# Varying a helical minibinder against UPF0102 protein Mmc1_3298

The starting design was a helical minibinder of 65 residues that could not be placed reliably on its target, UPF0102 protein Mmc1_3298 from Magnetococcales.

Target sequence: MGFLTPKSFGEQAEDFACKMMKKKGYHILQRNARSRYGELDIIALHGEVVVFCEVKARQGAVSGSAGEAIDGRKQRQLGRLAEAWRLANPAWMAAPCRFDAVLVAREAQGWHAEIVQDAFQLGW

Starting binder sequence: MTKKETRALIYRIGASILEGFLKELDGSGLKVSDDEKLYIMYIARRAVIKALREIFRELRRRNGQ

Folding the sequences together gives this model.
């Protein structure tokens, strides 16, 4: 994948999200994991937990309700994407997992991010 | 056990169950498309983890946790 063109707002936000996650002790395993069912933004380790992370980018101040931002249909889609990833990466089948969100804002003074751990649960 | 340790155990047991299920499904000779397998595994994981949470909630209650 080439990075010879200017990065979009979304790409810049994702880069910042990864930087913030690394500062908070996450180890990035994969970005932009694609399948026929869509794309997972970031897959990381946080301690022993495999984290499937959605990046939500906005202009202006970060708004605080990640749970309200990810509806049930989207949650099910993310769950299927996570399962597809696990089937393709069987070494991680036994690892605990969770779904996080990173709320990223571009403000006048620069980028700002908030990591929301356990942004939703699929009952698993 | 702590709540964190219980969660880790639930996922570890769940993964063991699901790995065994996947092996049996793969070895069964049943014709299952990749799409069907993915959906089956998604359903199975949700069901297994939910059941384990209910089991461990009861076990912790009986042990005063």
């Amino acid at each position: 994948m080439g990075f010879l063109t200017p990065k979009s707002f979304g790409e810049q936000a994702e880069d910042f999200a990864c930087k913030m996650m690394k500062k908070k002790g996450y180890h990035i395993l994969q970005r932009n994991a694609r399948s026929r069912y869509g794309e997972l933004d970031i897959i990381a380790l946080h301690g022993e937990v495999v984290v499937f992370c959605e990046v939500k980018a906005r202009q202006g101040a970060v708004s605080g309700s990640a749970g309200e931002a990810i509806d049930g249909r989207k949650q099910r889609q993310l769950g299927r994407l996570a399962e597809a990833w696990r089937l393709a990466n069987p070494a991680w089948m036994a690892a605990p997992c969770r779904f996080d969100a990173v709320l990223v804002a571009r403000e006048a003074q620069g980028w700002h991010a908030e990591i929301v751990q356990d942004a939703f649960q699929l009952g698993w | 056990m702590t709540k964190k340790e219980t969660r880790a155990l639930i996922y570890r047991i769940g993964a063991s169950i699901l790995e065994g299920f996947l092996k049996e499904l793969d070895g069964s000779g049943l014709k299952v498309s990749d799409d069907e397998k993915l959906y089956i595994m998604y359903i199975a994981r949700r069901a297994v983890i939910k059941a384990l949470r209910e089991i461990f909630r009861e076990l912790r209650r009986r042990n005063g946790q």

Every structure and every effect on binding described here came from computation, not experiment. Each step made one mutation in the binder and compared the result with the working design, meaning the best sequence up to that point.

## Step 1: R45V

The sequence containing R45V was predicted to bind the target more loosely, and the starting design stayed in place. The mutation exchanged a long, positively charged side chain in the binder's second helix for a short, branched hydrophobic one. Neither version had a dependable placement, so no contact could explain the loss.

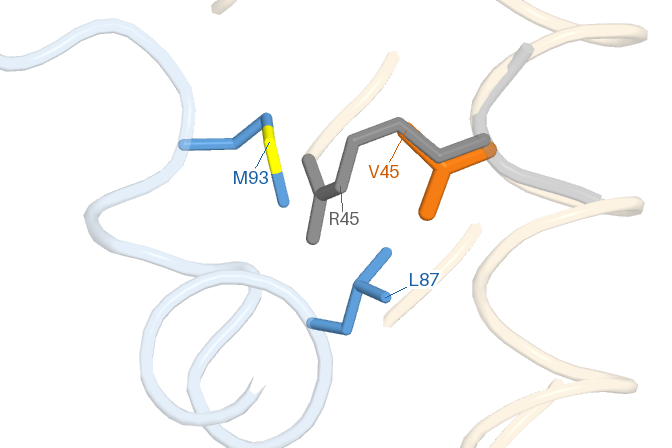
R45V near target L87 and M93, with the old binder laid onto the new pose, the old side chain in gray, the new one in orange and target residues in blue. Dashes in these pictures mark polar contacts in a single prediction; the discussion ignores those that don't recur across predictions.

## Step 2: S16D

In predicted binding, the S16D variant was essentially unchanged, and it was not kept. Aspartate brought a negative charge to the binder's first helix in place of a small hydroxyl group. How the binder sat remained uncertain with either residue.

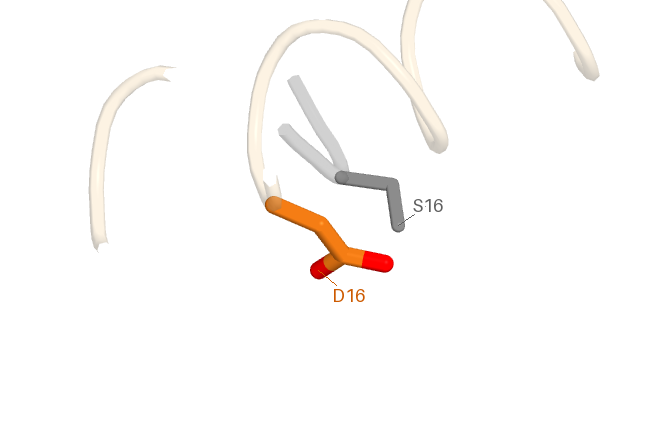
S16D, with no target residue close enough to be drawn.

## Step 3: R45L

R45L weakened the computed affinity for the target and was dropped. Leucine suits a helix better than valine does, so poor helix formation seemed an unlikely common cause of the two losses. There was still no trustworthy interface to inspect.

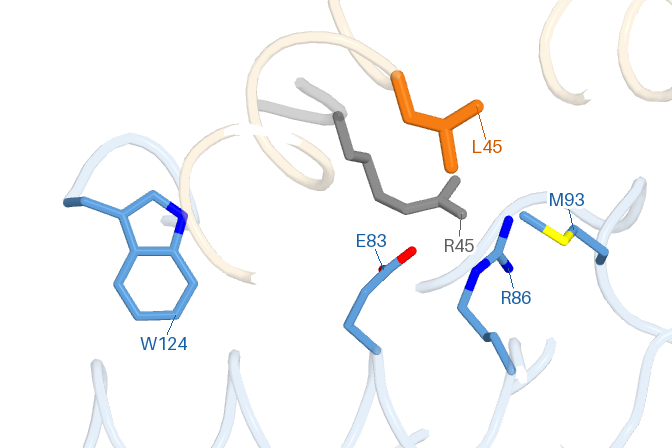
R45L with target E83, R86, M93 and W124.

## Step 4: R45F

Set against R45F, the working design remained the better predicted binder. The complex again stayed unresolved, but the result with a large aromatic ring suggested that bulk alone could not stand in for arginine.

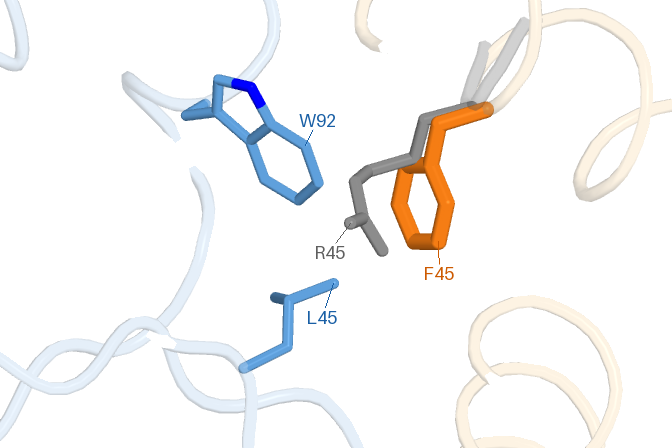
R45F with target L45 and W92, the old binder laid onto the new pose.

## Step 5: L38D

The binder with L38D was a weaker predicted hit than the working design and was set aside. A hydrophobic side chain in its second helix had become a short acid, which is costly to bury and less favorable in a helix. Without a reliable pose, neither cost could be tied to the result.

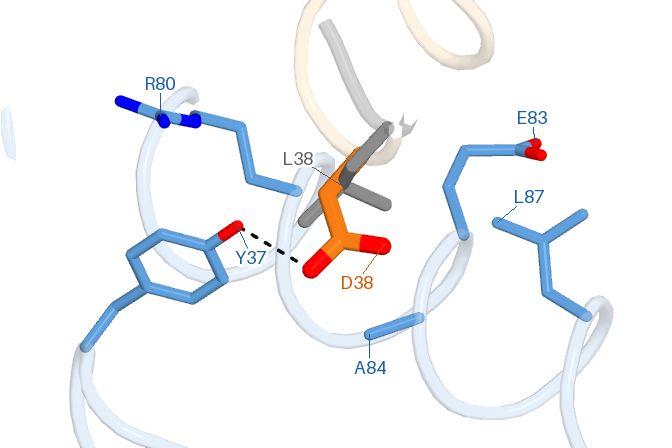
L38D with target Y37, R80, E83, A84 and L87.

## Step 6: R45M

The sequence containing R45M was modelled as binding more loosely and was not adopted. Methionine is long and flexible like arginine, but uncharged. Although the placement remained uncertain, the losses with valine, leucine, phenylalanine and methionine together suggested that binder position 45 needed something in arginine's polar tip.

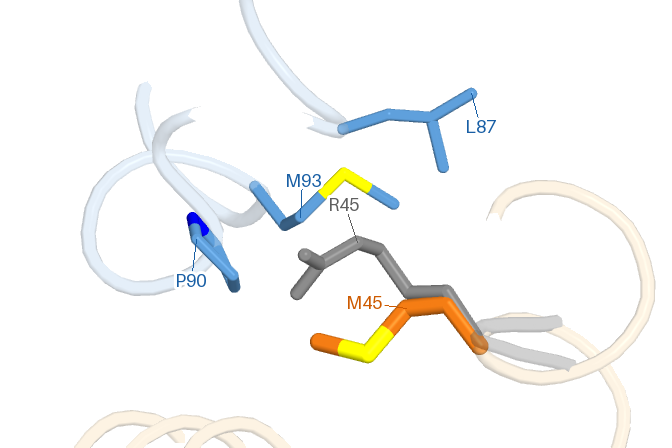
R45M with target L87, P90 and M93, the old binder laid onto the new pose.

## Step 7: I43E

I43E improved the predicted affinity and entered the working design. The binder now took up a well-defined position on the target, yet its new E43, in the second helix, made no consistent contact there. Direct contacts therefore did not explain the gain. One possibility is that replacing a hydrophobic residue with a charged one made it clearer which side of the helix should face water.

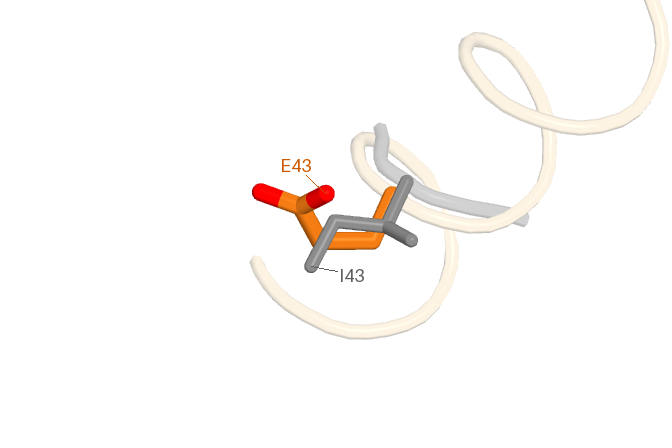
I43E, with no target residue near enough to appear.

## Step 8: L38D on the I43E background

With L38D as the alternative, the working design was by far the better predicted binder and was retained. Binder L38 could now be seen resting against target Y37, E83, A84 and L87, and with aspartate the defined pose disappeared. The mutation probably removed useful hydrophobic packing while pushing a negative charge toward target E83. That reading also fitted the loss in step 5.

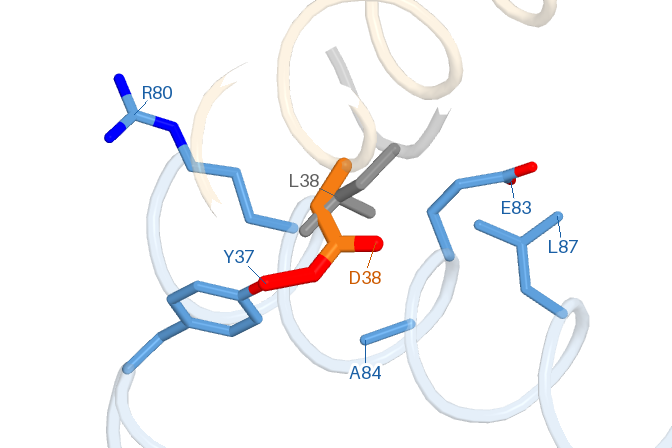
L38D in the I43E background, with target Y37, R80, E83, A84 and L87.

## Step 9: R45K

The binder with R45K was a far weaker predicted hit and was discarded. Binder R45 had formed a salt bridge with target E83 and lain against target R86 and W124, despite the like charge of R86. With lysine, the binder could no longer be placed reliably.

Positive charge alone was evidently insufficient. Arginine's flat guanidinium group can donate several hydrogen bonds and stack against other flat groups, including another arginine. Lysine and the hydrophobic replacements all lack that combination, which may explain why each fell short.

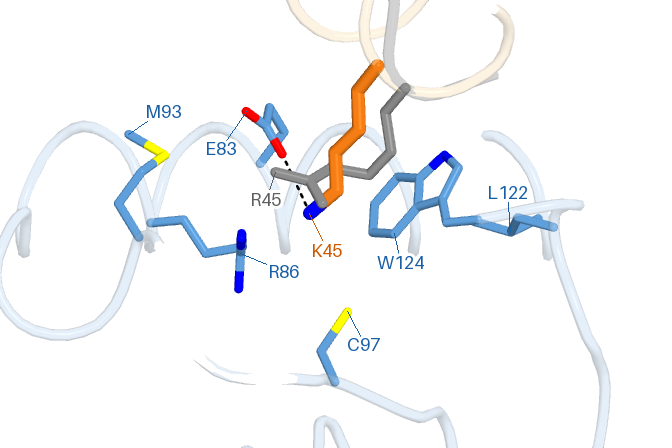
R45K with target E83, R86, M93, C97, L122 and W124.

## Step 10: Y11V

The sequence containing Y11V was predicted to bind far more tightly, and the mutation joined I43E in the working design. In the binder's first helix, Y11 had leaned on target Q121, whereas V11 met target P96. A compact hydrophobic side chain is a natural partner for the nonpolar ring of proline. Removing the bulky tyrosine may also have let the helix settle more comfortably against the target's loops.

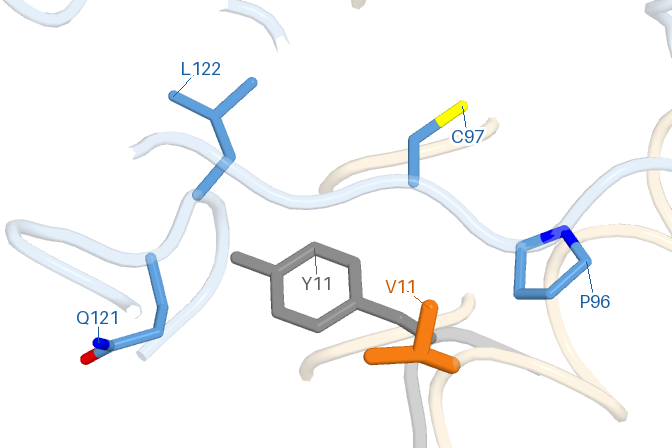
Y11V with target P96, C97, Q121 and L122.

## Step 11: Y42D

In computed binding, the Y42D variant was severely impaired, so tyrosine stayed. Binder Y42, in the second helix, had covered target G79, R80 and L122. Aspartate instead touched target E83 and W124, making a hydrogen bond to the tryptophan but sitting close to the glutamate's like charge.

The pose shifted as well. Binder R7 left target D118 and Q121 for a salt bridge with target E48, and binder V11 moved from target P96 to A94 and A95. These new contacts apparently could not make up for the charge repulsion and the loss of a broad ring over the surface that glycine leaves open.

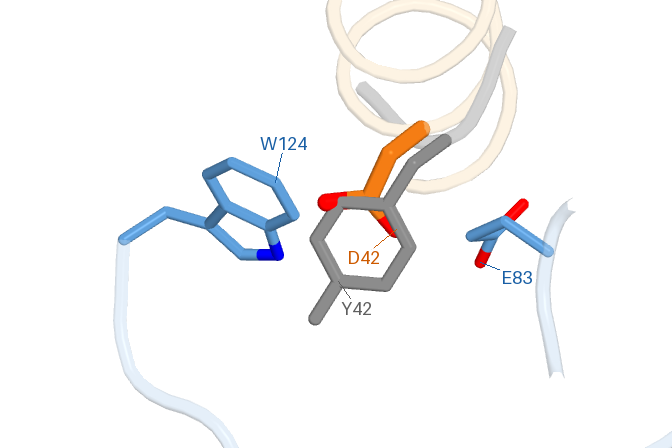
Y42D with target E83 and W124, the old binder laid onto the new pose.

## Step 12: R53F

R53F left the predicted affinity about where it was and was not carried forward. Binder R53, further along the second helix, had touched target W124, but phenylalanine found no lasting partner. Elsewhere, binder Y42 gained contact with target E83. Either these changes offset each other or neither mattered much, and an aromatic ring near tryptophan did not guarantee stacking.

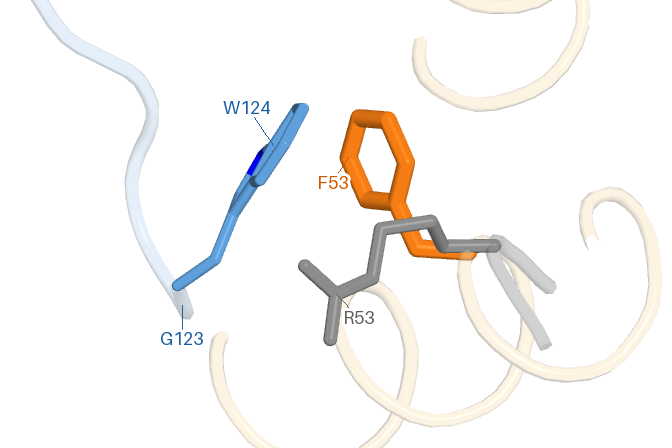
R53F with target G123 and W124.

## Step 13: R45K on the I43E and Y11V background

Compared with the new R45K variant, the working design was expected to bind far better, and it kept its arginine. Binder R45 had still bridged to target E83 and rested against target R86, and lysine again left the pose undefined. The gain from Y11V had not made arginine dispensable. Since R45 no longer lay against target W124 in this background, E83 and R86 seemed the more important partners.

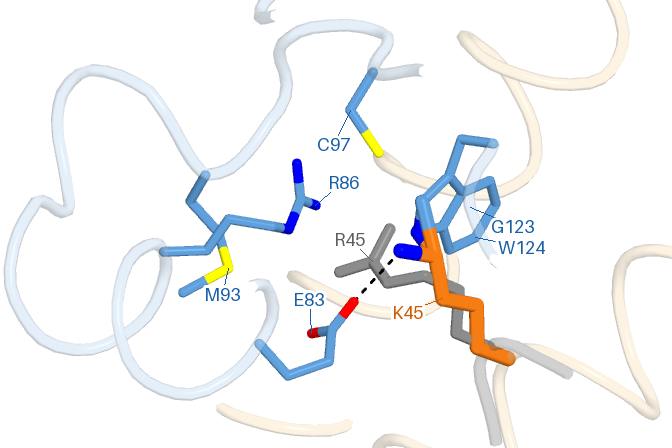
R45K with target E83, R86, M93, C97, G123 and W124.

## Step 14: E19A

The binder with E19A was a stronger predicted hit and became the working design. Position 19, in its first helix, lay against target M93 and A94 both before and after the mutation. With the partners unchanged, the likely benefit was a better chemical match: alanine could meet this nonpolar patch without drawing a charged group out of water. Its strong preference for helices may have helped too.

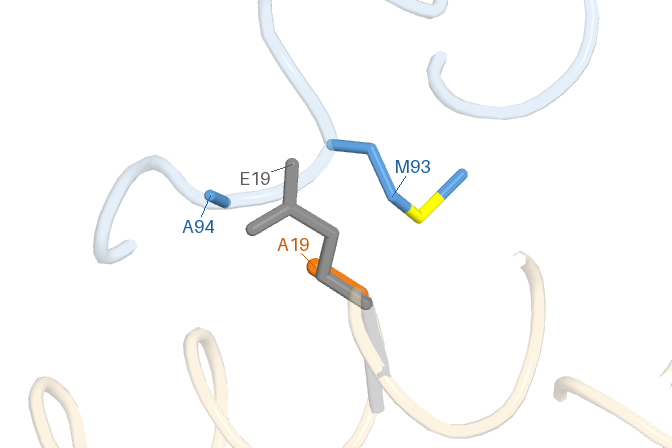
E19A with target M93 and A94.

## Step 15: R46M

The sequence containing R46M was computed to bind more tightly, and the mutation was kept alongside I43E, Y11V and E19A. In the binder's second helix, R46 had contacted target W124, while M46 settled against L122 and G123 in the same target loop. Methionine's flexible, uncharged chain plausibly fitted better against a leucine and the exposed backbone of a glycine. The same substitution had been unfavorable at neighboring binder position 45, a reminder that adjacent residues in a helix face different surroundings.

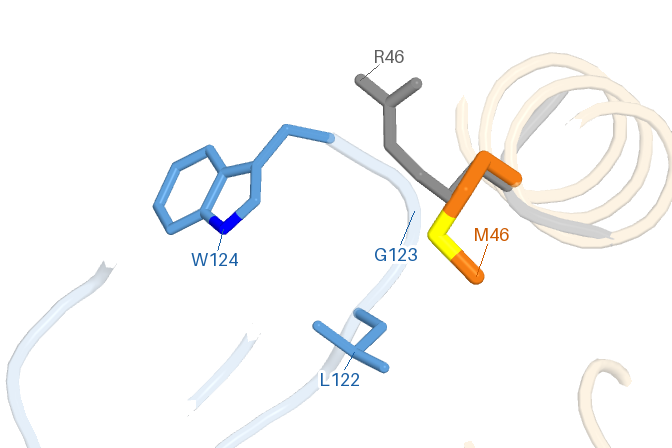
R46M with target L122, G123 and W124.

## Step 16: Y39E

As far as modelled binding went, the Y39E variant was roughly unchanged, and the working design kept tyrosine. Binder Y39, in the second helix, had no persistent target contact, whereas E39 reached target R80 and formed a salt bridge. Meanwhile, binder D35 lost its hydrogen bond to target Y37, and binder L38 lost touch with target E83. Those losses may have cancelled the gain, or the new bridge may have been worth little in competition with water.

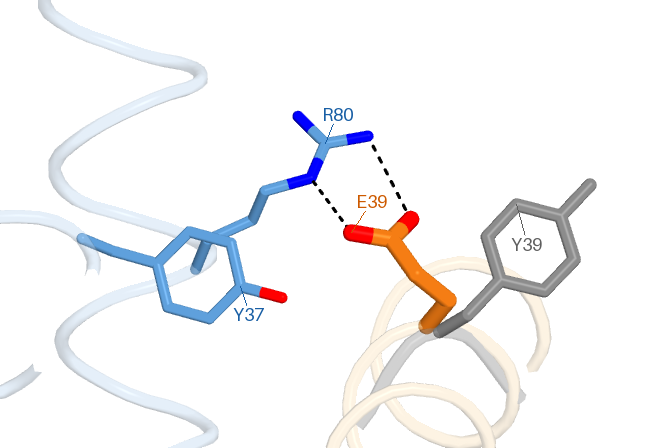
Y39E with target Y37 and R80.

## Step 17: R45E

R45E sharply weakened the predicted affinity and was rejected. Reversing the charge removed the arginine that had paired with target E83 and lain against target R86, and no dependable pose remained. Glutamate might in principle have attracted R86, but it would also be expected to repel E83. Like every other replacement at this binder position, it pointed to a need for arginine's particular shape and charge.

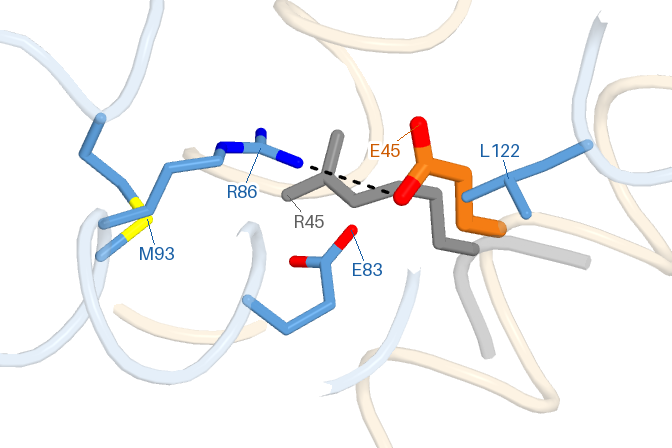
R45E with target E83, R86, M93 and L122.

## Step 18: R7E

Against R7E, the working design held its place as the better predicted binder. In the first helix, binder R7 had made a salt bridge with target D118 and touched target Q121. Glutamate preserved the Q121 contact but lost the bridge, which probably accounted for the decline. A new hydrogen bond from binder R53 to the backbone of target L122 did not make up the difference.

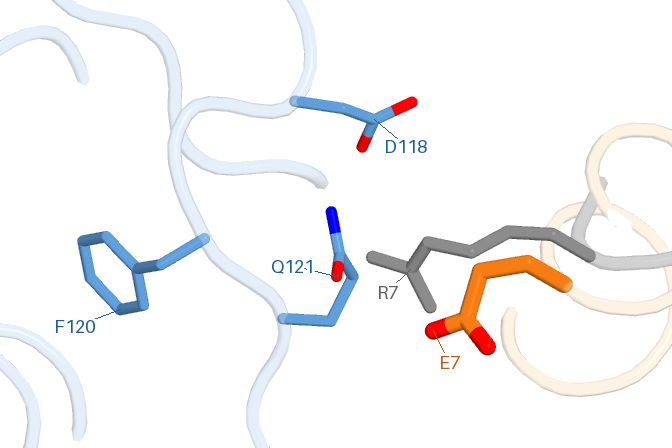
R7E with target D118, F120 and Q121.

## The final design: Y11V, E19A, I43E and R46M

The best design overall was the one reached in step 15. It had a confidently modelled interface and was predicted to bind far better than the start.

Final binder sequence: MTKKETRALIVRIGASILAGFLKELDGSGLKVSDDEKLYIMYEARMAVIKALREIFRELRRRNGQ

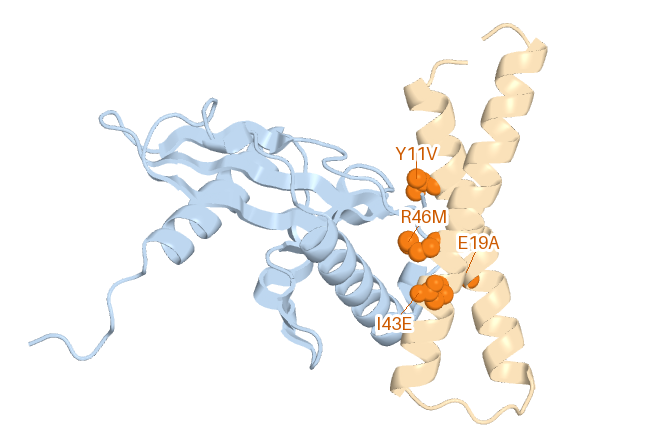
The whole final complex, with the target in pale blue, the binder in pale orange and the side chains that differ from the start as orange spheres.

## What this target wants from a binder

Along the binder's second helix, the predictions favored arginine at position 45, paired with target E83 and lying against target R86. They also strongly preferred leucine at 38, against target Y37, E83, A84 and L87, and tyrosine at 42, over target G79 and R80, although aspartate was the only alternative tried at either. Methionine at binder position 46 suited the target loop at L122 and G123.

Along the first helix, they favored small nonpolar side chains: valine at 11 against target P96, and alanine at 19 against target M93 and A94. Arginine at binder position 7 complemented target D118. Away from the direct contacts, glutamate was preferred to isoleucine at binder position 43.

Other contacts appeared in the final model but were never tested by mutation. Binder R12 and D35 formed salt bridges with target E48 and R36 respectively, while binder A15, L22, K37, M41 and I49 added packing.

The predictions argued against replacing binder R45, even with lysine, against acids at binder positions 7, 19, 38 and 42, and against a bulky tyrosine at 11. The mutations tried at binder positions 16, 39 and 53 made little difference, even when one added a salt bridge.